# A Nanobody Interface on a Chelativorans Response Regulator

A glutamate in a strongly acidic stretch of helix marks the site considered here on a response regulator from Chelativorans. In the starting nanobody, arginines meet its charge and valines lie against its side chain. All structures and outcomes below express a computational model's view of the interface, and none is a laboratory measurement.

Target sequence: MNQVLVVADSPILRIVVARTLERIYLKPIPVRPDVAVTTLASRRPSTVIFDAATDDEFLDPLLAELSRLRRGSQEVLPRVLMIEEPDQEDLKPGFAGLVDARIAKPITPDTLQPVIERLIGR

Starting nanobody: QVQLVESGGGLVQAEGSLRLSCLVSGDVFGLGVLGWYRQAPGKQREFVARIGVFGSTKYADSVRGRFTISKDNSKKTLYLQMGSLQPEDTAVYYCRLVAFGIYWGQGTQVTVSS

Computed backbone of the complex, before any changes:
Amino acid sequence: MNQVLVVADSPILRIVVARTLERIYLKPIPVRPDVAVTTLASRRPSTVIFDAATDDEFLDPLLAELSRLRRGSQEVLPRVLMIEEPDQEDLKPGFAGLVDARIAKPITPDTLQPVIERLIGR
Amino acid sequence: QVQLVESGGGLVQAEGSLRLSCLVSGDVFGLGVLGWYRQAPGKQREFVARIGVFGSTKYADSVRGRFTISKDNSKKTLYLQMGSLQPEDTAVYYCRLVAFGIYWGQGTQVTVSS
């Protein structure tokens, strides 16, 4: 499956990530945070990219559902990439080990693409 | 089906205390962020407090130090302990859950008399 859920409040960030995914023939599903958990459940993407700056009201349920899905998966899917501020603190202890890859802002398609390719095993 | 049912509202004198409860039906209690909002007559609904999946809390500035949010996972119940109540706390208080959707209760009236 080549669907990638992209969760960010910033429209610019959603666009940059989506364009990067399209370059490498992946299908972006860019969403605002408030529909992220619902979209994760309905579309069942193999990869989730989220902005760590997302309000924790929406981020916590998303991360909790990702953790649940990965415990039920032999292949440890979905794969998880966190986009973070340059000095981002670690995720809450309950979410330790959930994130497979991290990239600090600012991002461009050129800096993001190799991180995504490594994450999905290309 | 997710349902949120608030209780514990009522009439209380200024400087009094009240504890609100919100019982959550369905299999979603531990999966989301729970919170309290309130709406006074003629005003927009406003944030009061919320508690995250692992227990972190956030409060509106107007209630910090007076209100305490908590939850009991075994009873699937969210609480709001309200202390030092003032007439301006008079409102309908709503329970909110953000999980596989955004869910609201029907509200419980809190009236603080002077």
């Amino acid at each position: 499956m080549n669907q990638v859920l992209v969760v960010a409040d910033s429209p610019i960030l959603r666009i940059v990530v989506a364009r990067t995914l399209e370059r490498i023939y992946l299908k972006p599903i860019p969403v605002r945070p408030d529909v992220a958990v619902t979209t994760l459940a309905s579309r069942r993407p193999s990869t989730v990219i989220f902005d760590a700056a997302t309000d924790d009201e929406f981020l916590d349920p998303l991360l909790a559902e990702l953790s649940r899905l990965r415990r039920g998966s032999q292949e440890v899917l979905p794969r998880v990439l966190m986009i973070e501020e340059p000095d981002q603190e670690d995720l809450k202890p309950g979410f330790a080990g959930l994130v497979d890859a991290r990239i600090a802002k600012p991002i461009t398609p050129d800096t993001l693409q190799p991180v995504i390719e490594r994450l999905i095993g290309r | 089906q997710v349902q949120l049912v608030e209780s514990g509202g009522g009439l209380v004198q200024a400087e009094g205390s009240l504890r609100l409860s919100c019982l959550v039906s369905g299999d979603v209690f531990g999966l989301g962020v729970l919170g309290w909002y309130r709406q006074a007559p003629g005003k927009q609904r406003e944030f009061v407090a919320r508690i995250g999946v692992f227990g972190s809390t956030k409060y509106a500035d107007s209630v910090r130090g007076r209100f305490t949010i908590s939850k009991d996972n075994s009873k699937k119940t969210l609480y709001l302990q309200m202390g030092s109540l003032q007439p301006e706390d008079t409102a309908v208080y709503y329970c909110r859950l953000v999980a596989f959707g955004i869910y609201w209760g029907q509200g419980t009236q809190v009236t603080v008399s002077s």

Residues are numbered sequentially along each chain, without an antibody numbering scheme, which makes this glutamate target E57. Each design mutates the best one so far, called the reference, and is compared with it.

## CDR2 and the target's helix and loop

The first design carries V53Y, replacing a CDR2 valine that rests against target D60. The variant is predicted to bind the target far worse, and the starting nanobody remains the reference. No reliable pose emerges, but a plausible reading is that tyrosine is too large to sit so near the helix.

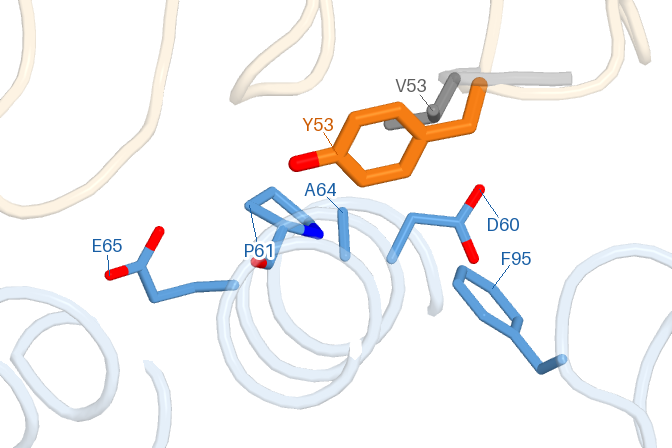
V53Y laid onto the earlier pose, with the old side chain gray, the new one orange, and target residues including D60, P61 and A64 blue. Each close-up shows one of several predicted models, with close polar atoms joined by dashes; some don't hold up in repeat predictions, and the text doesn't count them.

In S56P/I102V, the CDR2 serine being replaced hydrogen-bonds to target K92, and the CDR3 isoleucine grazes target F58. The computed effect on binding is strongly unfavorable, and neither mutation is kept. The binder cannot be placed with confidence. Proline removes the hydroxyl and constrains the backbone, although its effect cannot be separated from that of I102V.

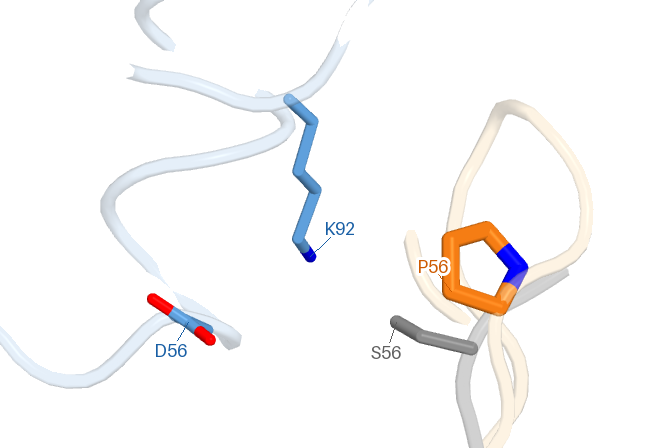
S56P beside target D56 and K92.

F54W enlarges a CDR2 ring that lies against target loop residues G94 and F95. Carrying it, the binder forms a predicted interaction far stronger than that of the reference, and this design takes its place. W54 keeps G94, gives up F95 and reaches target D60, L63 and A64, while the backbone of binder V53 gains a hydrogen bond to D60. The broader indole probably bridges loop and helix, settling CDR2 against both.

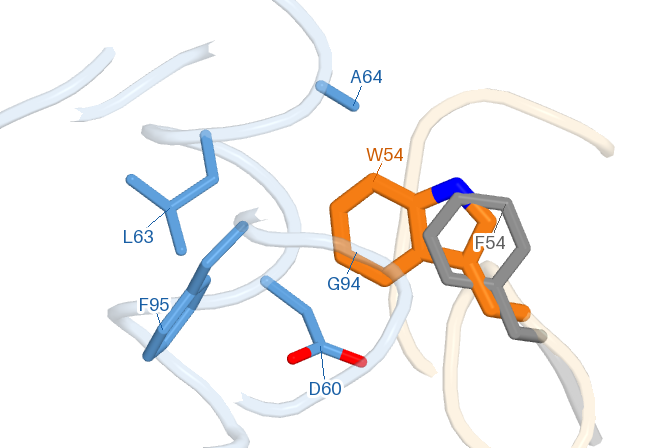
F54W among target D60, L63, A64, G94 and F95.

G52R/W54F replaces a glycine in slight contact with target D60 and returns that bridging tryptophan to phenylalanine. Placed in the reference, the pair shifts modelled binding sharply for the worse and is dropped. No dependable pose results. Undoing the previous gain presumably costs something, but the starting binder docks with F54, so the bulk of R52 is also suspect.

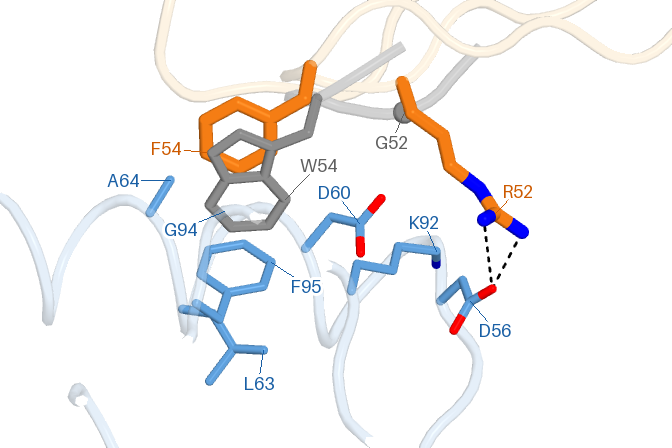
G52R/W54F near target D56, D60, L63, K92 and F95.

## CDR3 and the salt bridges

A99W alters a CDR3 alanine that only brushes target V37 and P61. Its predicted affinity trails that of the reference, so alanine stays. The tryptophan makes the same marginal contacts, which leaves the decline unexplained.

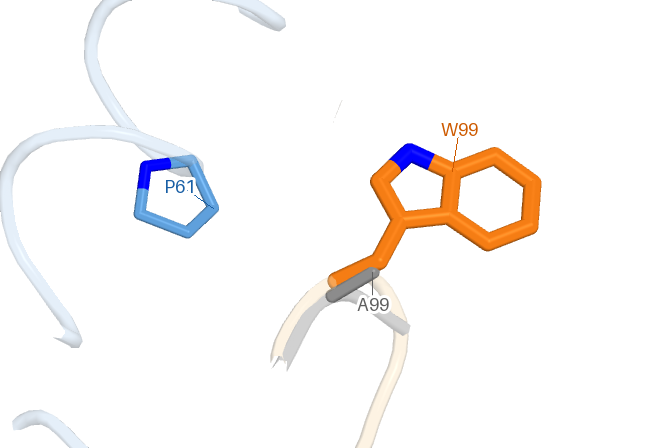
A99W beside target P61.

L31A/R50Y changes a CDR1 leucine that skims target P61 and a CDR2 arginine salt-bridged to target D55. The variant is expected to bind far worse and is set aside. Neither new residue holds a consistent contact, and the pose shifts: binder V33 leaves target E57, and binder V53 loses its packing and hydrogen bond with target D60. Losing the charge pair could loosen the whole arrangement, though L31A may contribute.

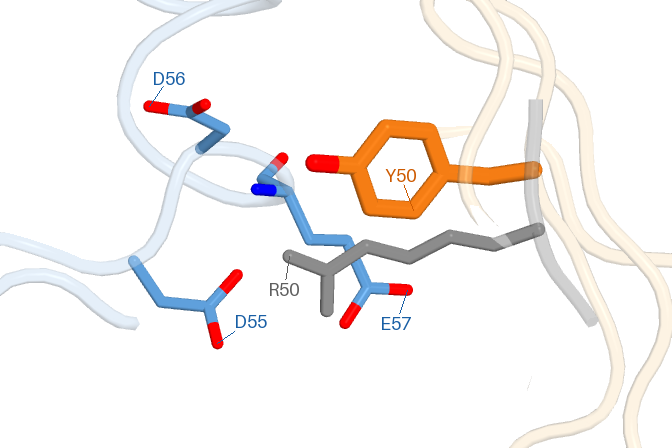
R50Y facing target D55, D56 and E57.

R96T exchanges the CDR3 arginine that forms a salt bridge with target E57 for a short, neutral residue. The predicted effect is strongly unfavorable, and arginine is retained. The model finds no trustworthy pose, suggesting that this charge pair helps anchor the binder.

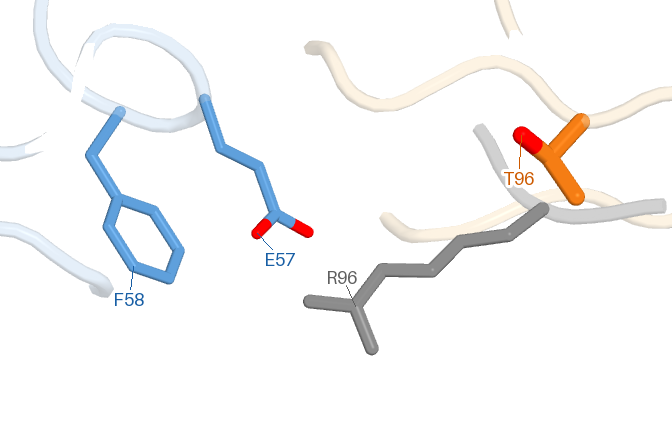
R96T opposite target E57 and F58.

R96K substitutes lysine for the same partner of target E57. With it, the binder forms a modelled interaction that roughly matches that of the reference, which is unchanged. K96 preserves the salt bridge. Taken with the threonine result, this implies that the position needs a positive charge with enough reach, and that either basic residue supplies it.

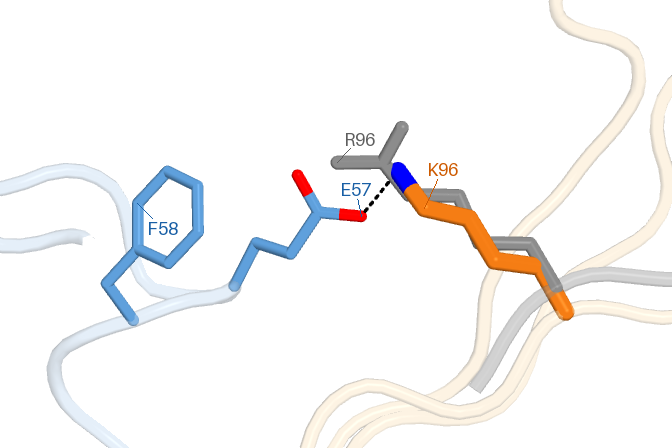
R96K opposite target E57 and F58.

F100A removes a CDR3 ring that lies across target V37, A41 and E65. The mutation leaves computed binding about where it was, and the reference keeps its phenylalanine. A100 retains only the contact with V37, so the ring's wider contacts apparently bring little net benefit.

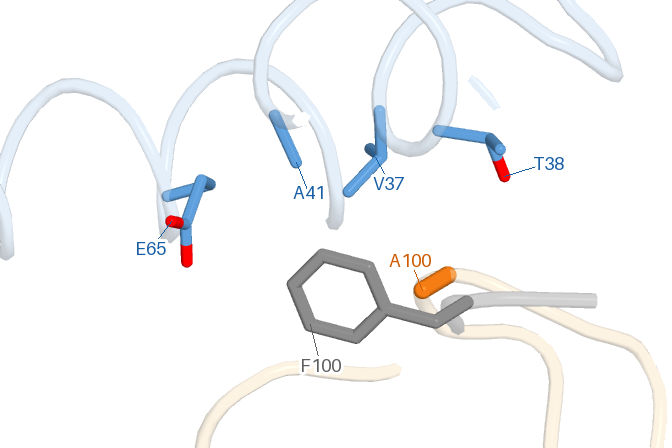
F100A with target V37, T38, A41 and E65.

## CDR1 and its neighbors along the acidic helix

V33I/G52E/R96K/I102L spans all three binding loops. In the reference, V33 sits against target E57, D60 and P61, R96 pairs with E57, and G52 and I102 lightly touch target D60 and F58, respectively. Predicted affinity falls far below that of the reference, and the set is discarded. No credible pose is available. Since R96K is tolerated alone, suspicion falls on the others, particularly a glutamate placed beside the target's carboxylates, but none is isolated.

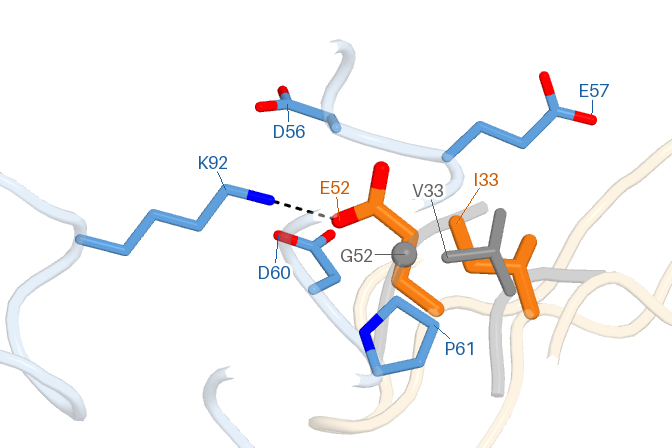
V33I and G52E near target D56, E57, D60 and P61.

L31M/F100A replaces the leucine at the edge of target P61 and the ring that covers target V37, A41 and E65. This variant is predicted to bind better and becomes the reference, with both mutations carried forward. M31 lies along target A64, E65 and R68, A100 keeps V37, and binder V33 loses its contact with P61. Because F100A alone is about neutral, methionine is the likely source of the gain, its flexible, unbranched chain reaching helix surface that leucine misses.

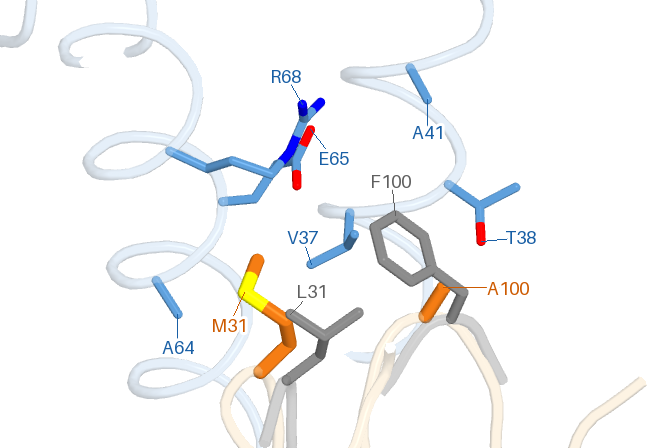
L31M/F100A with target V37, A41, A64, E65 and R68.

## The CDR2 tip and the surrounding loops

W54P puts proline in place of the tryptophan spanning target D60, L63, A64 and G94. Its computed effect is strongly unfavorable, and tryptophan stays. P54 meets target K92 and F95 instead. Binder V33 regains target P61 and binder S56 hydrogen-bonds to K92, while binder A100 loses target V37. In this setting, the new contacts seem too little to replace the indole's hold on the helix.

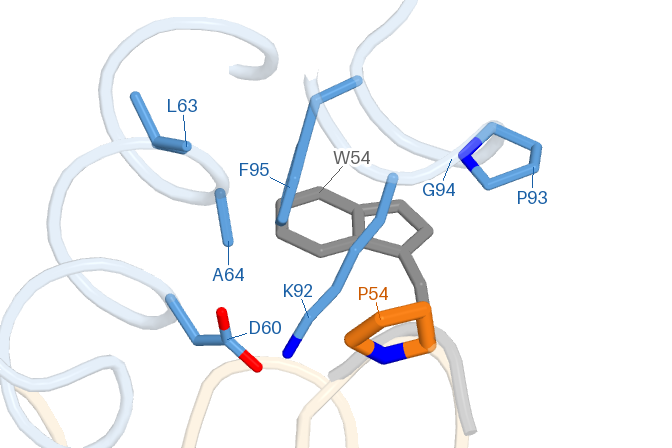
W54P among target D60, L63, A64, K92 and F95.

G30F/M31F/V33T/W54F changes that tryptophan along with much of CDR1. G30 has no persistent contact, M31 lies along target A64, E65 and R68, and V33 meets target E57 and D60. The resulting interaction is predicted to be weaker than that of the reference, which stands. F30 finds no stable partner, F31 merely grazes target P61, and F54 rests on target F95. T33 touches E57 and hydrogen-bonds to its backbone, binder R50 also leans on E57, and binder A100 leaves target V37. The helix packing lost at positions 31 and 54 may outweigh the additions.

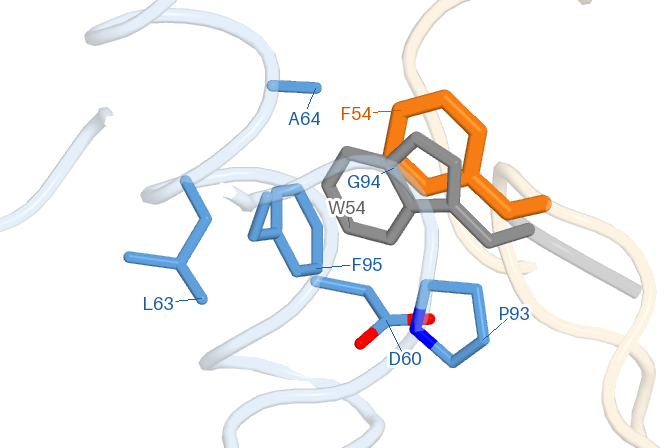
W54F among target D60, L63, A64, G94 and F95.

W54P/R96K alters both the tryptophan between the target's helix and loop and the arginine paired with target E57. Introduced into the reference, the pair shifts expected binding very unfavorably and is not adopted. K96 maintains the salt bridge, P54 meets target K92 and F95, and the other contacts change as they do with W54P alone. Lysine apparently does nothing to offset the missing indole.

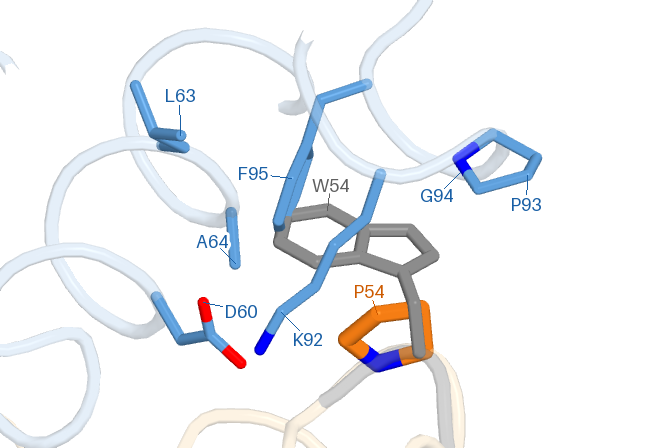
W54P, from the W54P/R96K design, with target D60, L63, K92 and F95.

W54I/V98Y replaces the same tryptophan and a CDR3 valine seated against target E57 and F58. Modelled affinity trails the reference by a wide margin, and both mutations are dropped. The complex has no well-defined pose. Isoleucine may cover too little of the helix, tyrosine may crowd the valine's seat, or both may be true.

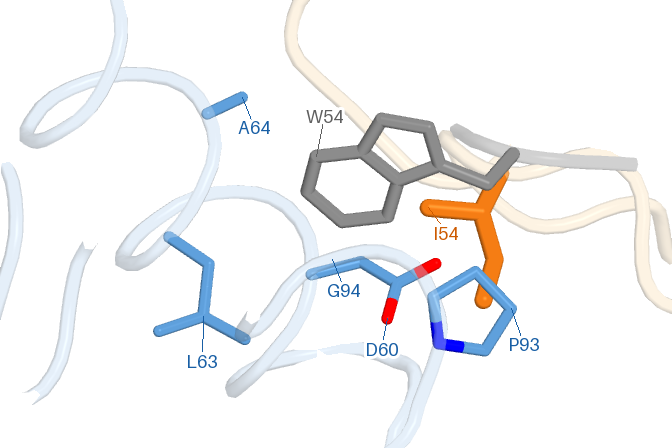
W54I laid onto the earlier pose, near target D60, L63, A64 and G94.

## The center of the interface and its flanks

G30S/R50L/V53L/R96T changes the uninvolved G30, the arginines paired with target D55 and E57, and V53, which contacts target D60 and A64 and bonds to D60 through its backbone. The variant is predicted to bind far worse, leaving the reference in place. No convincing pose forms. R96T is highly damaging alone and could suffice here, while R50L removes more of the charge that complements this acidic surface.

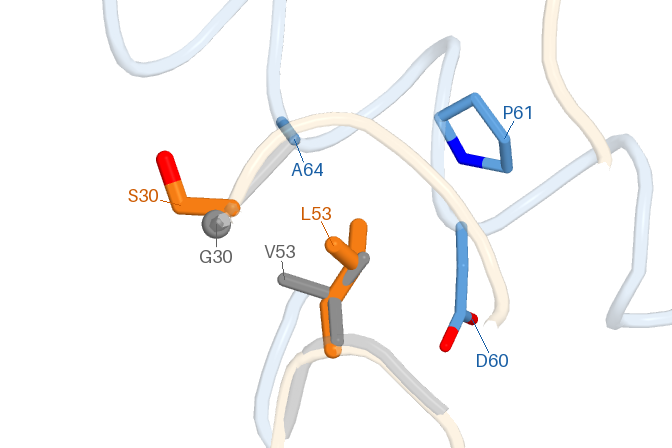
V53L and G30S laid onto the earlier pose, with target D60, P61 and A64.

G30S/G32I/V33S/G52V gives side chains to three glycines and shortens the valine lying on target E57 and D60. G30 has no regular partner, while G32 and G52 skim target P61 and D60, respectively. The computed effect is strongly unfavorable, and nothing is carried forward. The binder's placement is uncertain. Branched residues at 32 and 52 might obstruct close approach to the helix, and serine offers less nonpolar surface, but their shares are unknown.

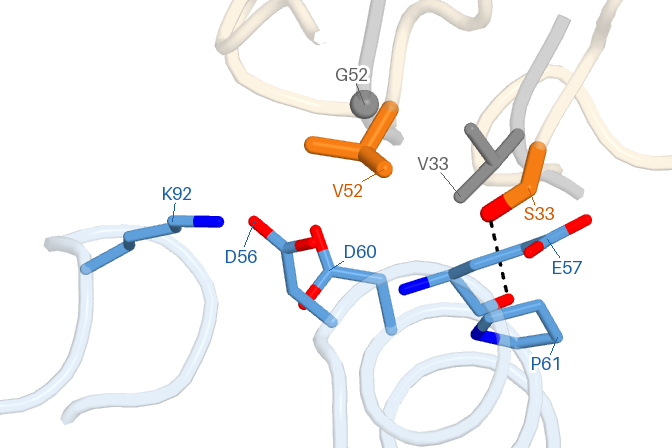
V33S and G52V near target D56, E57, D60 and P61.

W54P/S56D/R96K/A99W alters CDR2 and CDR3 together. In the reference, W54 spans target D60, L63, A64 and G94, S56 has no stable contact, R96 pairs with target E57, and A99 brushes target P61. Carrying these mutations, the binder forms a stronger predicted interaction, and all four enter the new reference.

P54 lies against target K92 and F95, and binder D56 meets K92 in a salt bridge, despite the nearby like charges of target D56 and D60. K96 holds E57, W99 rests on target V37, and binder V33 and V53 gain target P61 and F95, respectively. Since W54P/R96K fares far worse on the same background, the rescue comes from S56D, A99W or both. Aspartate may secure the loop that proline now faces, and W99, unfavorable alone in an earlier reference, may benefit from the room left by F100A.

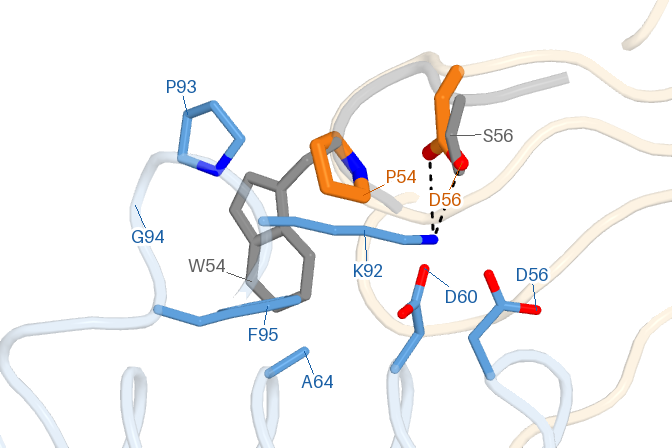
W54P and S56D with target D56, D60, K92 and F95.

G52L adds a side chain where glycine lightly touches target D60 and K92. Placed in the reference, it shifts predicted binding sharply for the worse and is not kept. L52 presses against target D56. Binder Y37 gains a hydrogen bond to target E57, binder K58 a salt bridge to target D56, and the backbone of binder A100 a hydrogen bond to target T38. However, binder M31 loses target A64, E65 and R68. Leucine probably wedges the binder away from that end of the helix, a cost the added contacts do not repay.

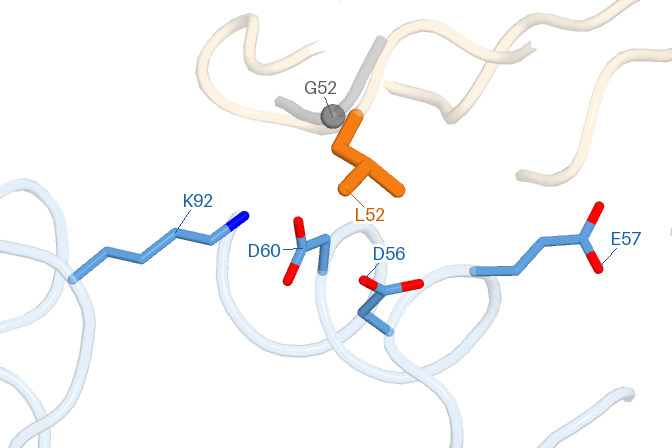
G52L near target D56, E57, D60 and K92.

## The assembled interface

The best design overall carries L31M/F54P/S56D/R96K/A99W/F100A relative to the start. It is predicted to bind far better than the starting nanobody, and its interface is modelled with confidence.

Final nanobody: QVQLVESGGGLVQAEGSLRLSCLVSGDVFGMGVLGWYRQAPGKQREFVARIGVPGDTKYADSVRGRFTISKDNSKKTLYLQMGSLQPEDTAVYYCKLVWAGIYWGQGTQVTVSS

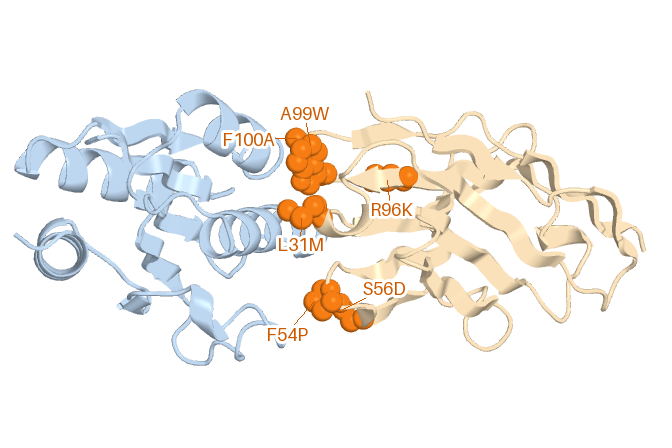
The whole final complex, with the target pale blue, the binder pale orange, and side chains that differ from the start as orange spheres.

The predictions favor a binder that answers the acidic site with positive charge: lysine or arginine at 96 for target E57 and, on less direct evidence, arginine at 50 for target D55. Compact valines at binder positions 33, 53 and 98 fit against the helix, and a flexible methionine at 31 extends the contact to target A64, E65 and R68. Position 100 needs no more than alanine.

At the CDR2 tip, the predictions support either tryptophan at 54, reaching the helix, or proline facing target K92 and F95 when accompanied by aspartate at 56 and tryptophan at 99. The latter combination does better, although neither P54 nor W99 helps when introduced alone. The changes to avoid are removing the positive charge at 96, placing a large ring at 53, and replacing glycine at 52, where every design with a side chain is predicted to bind far worse.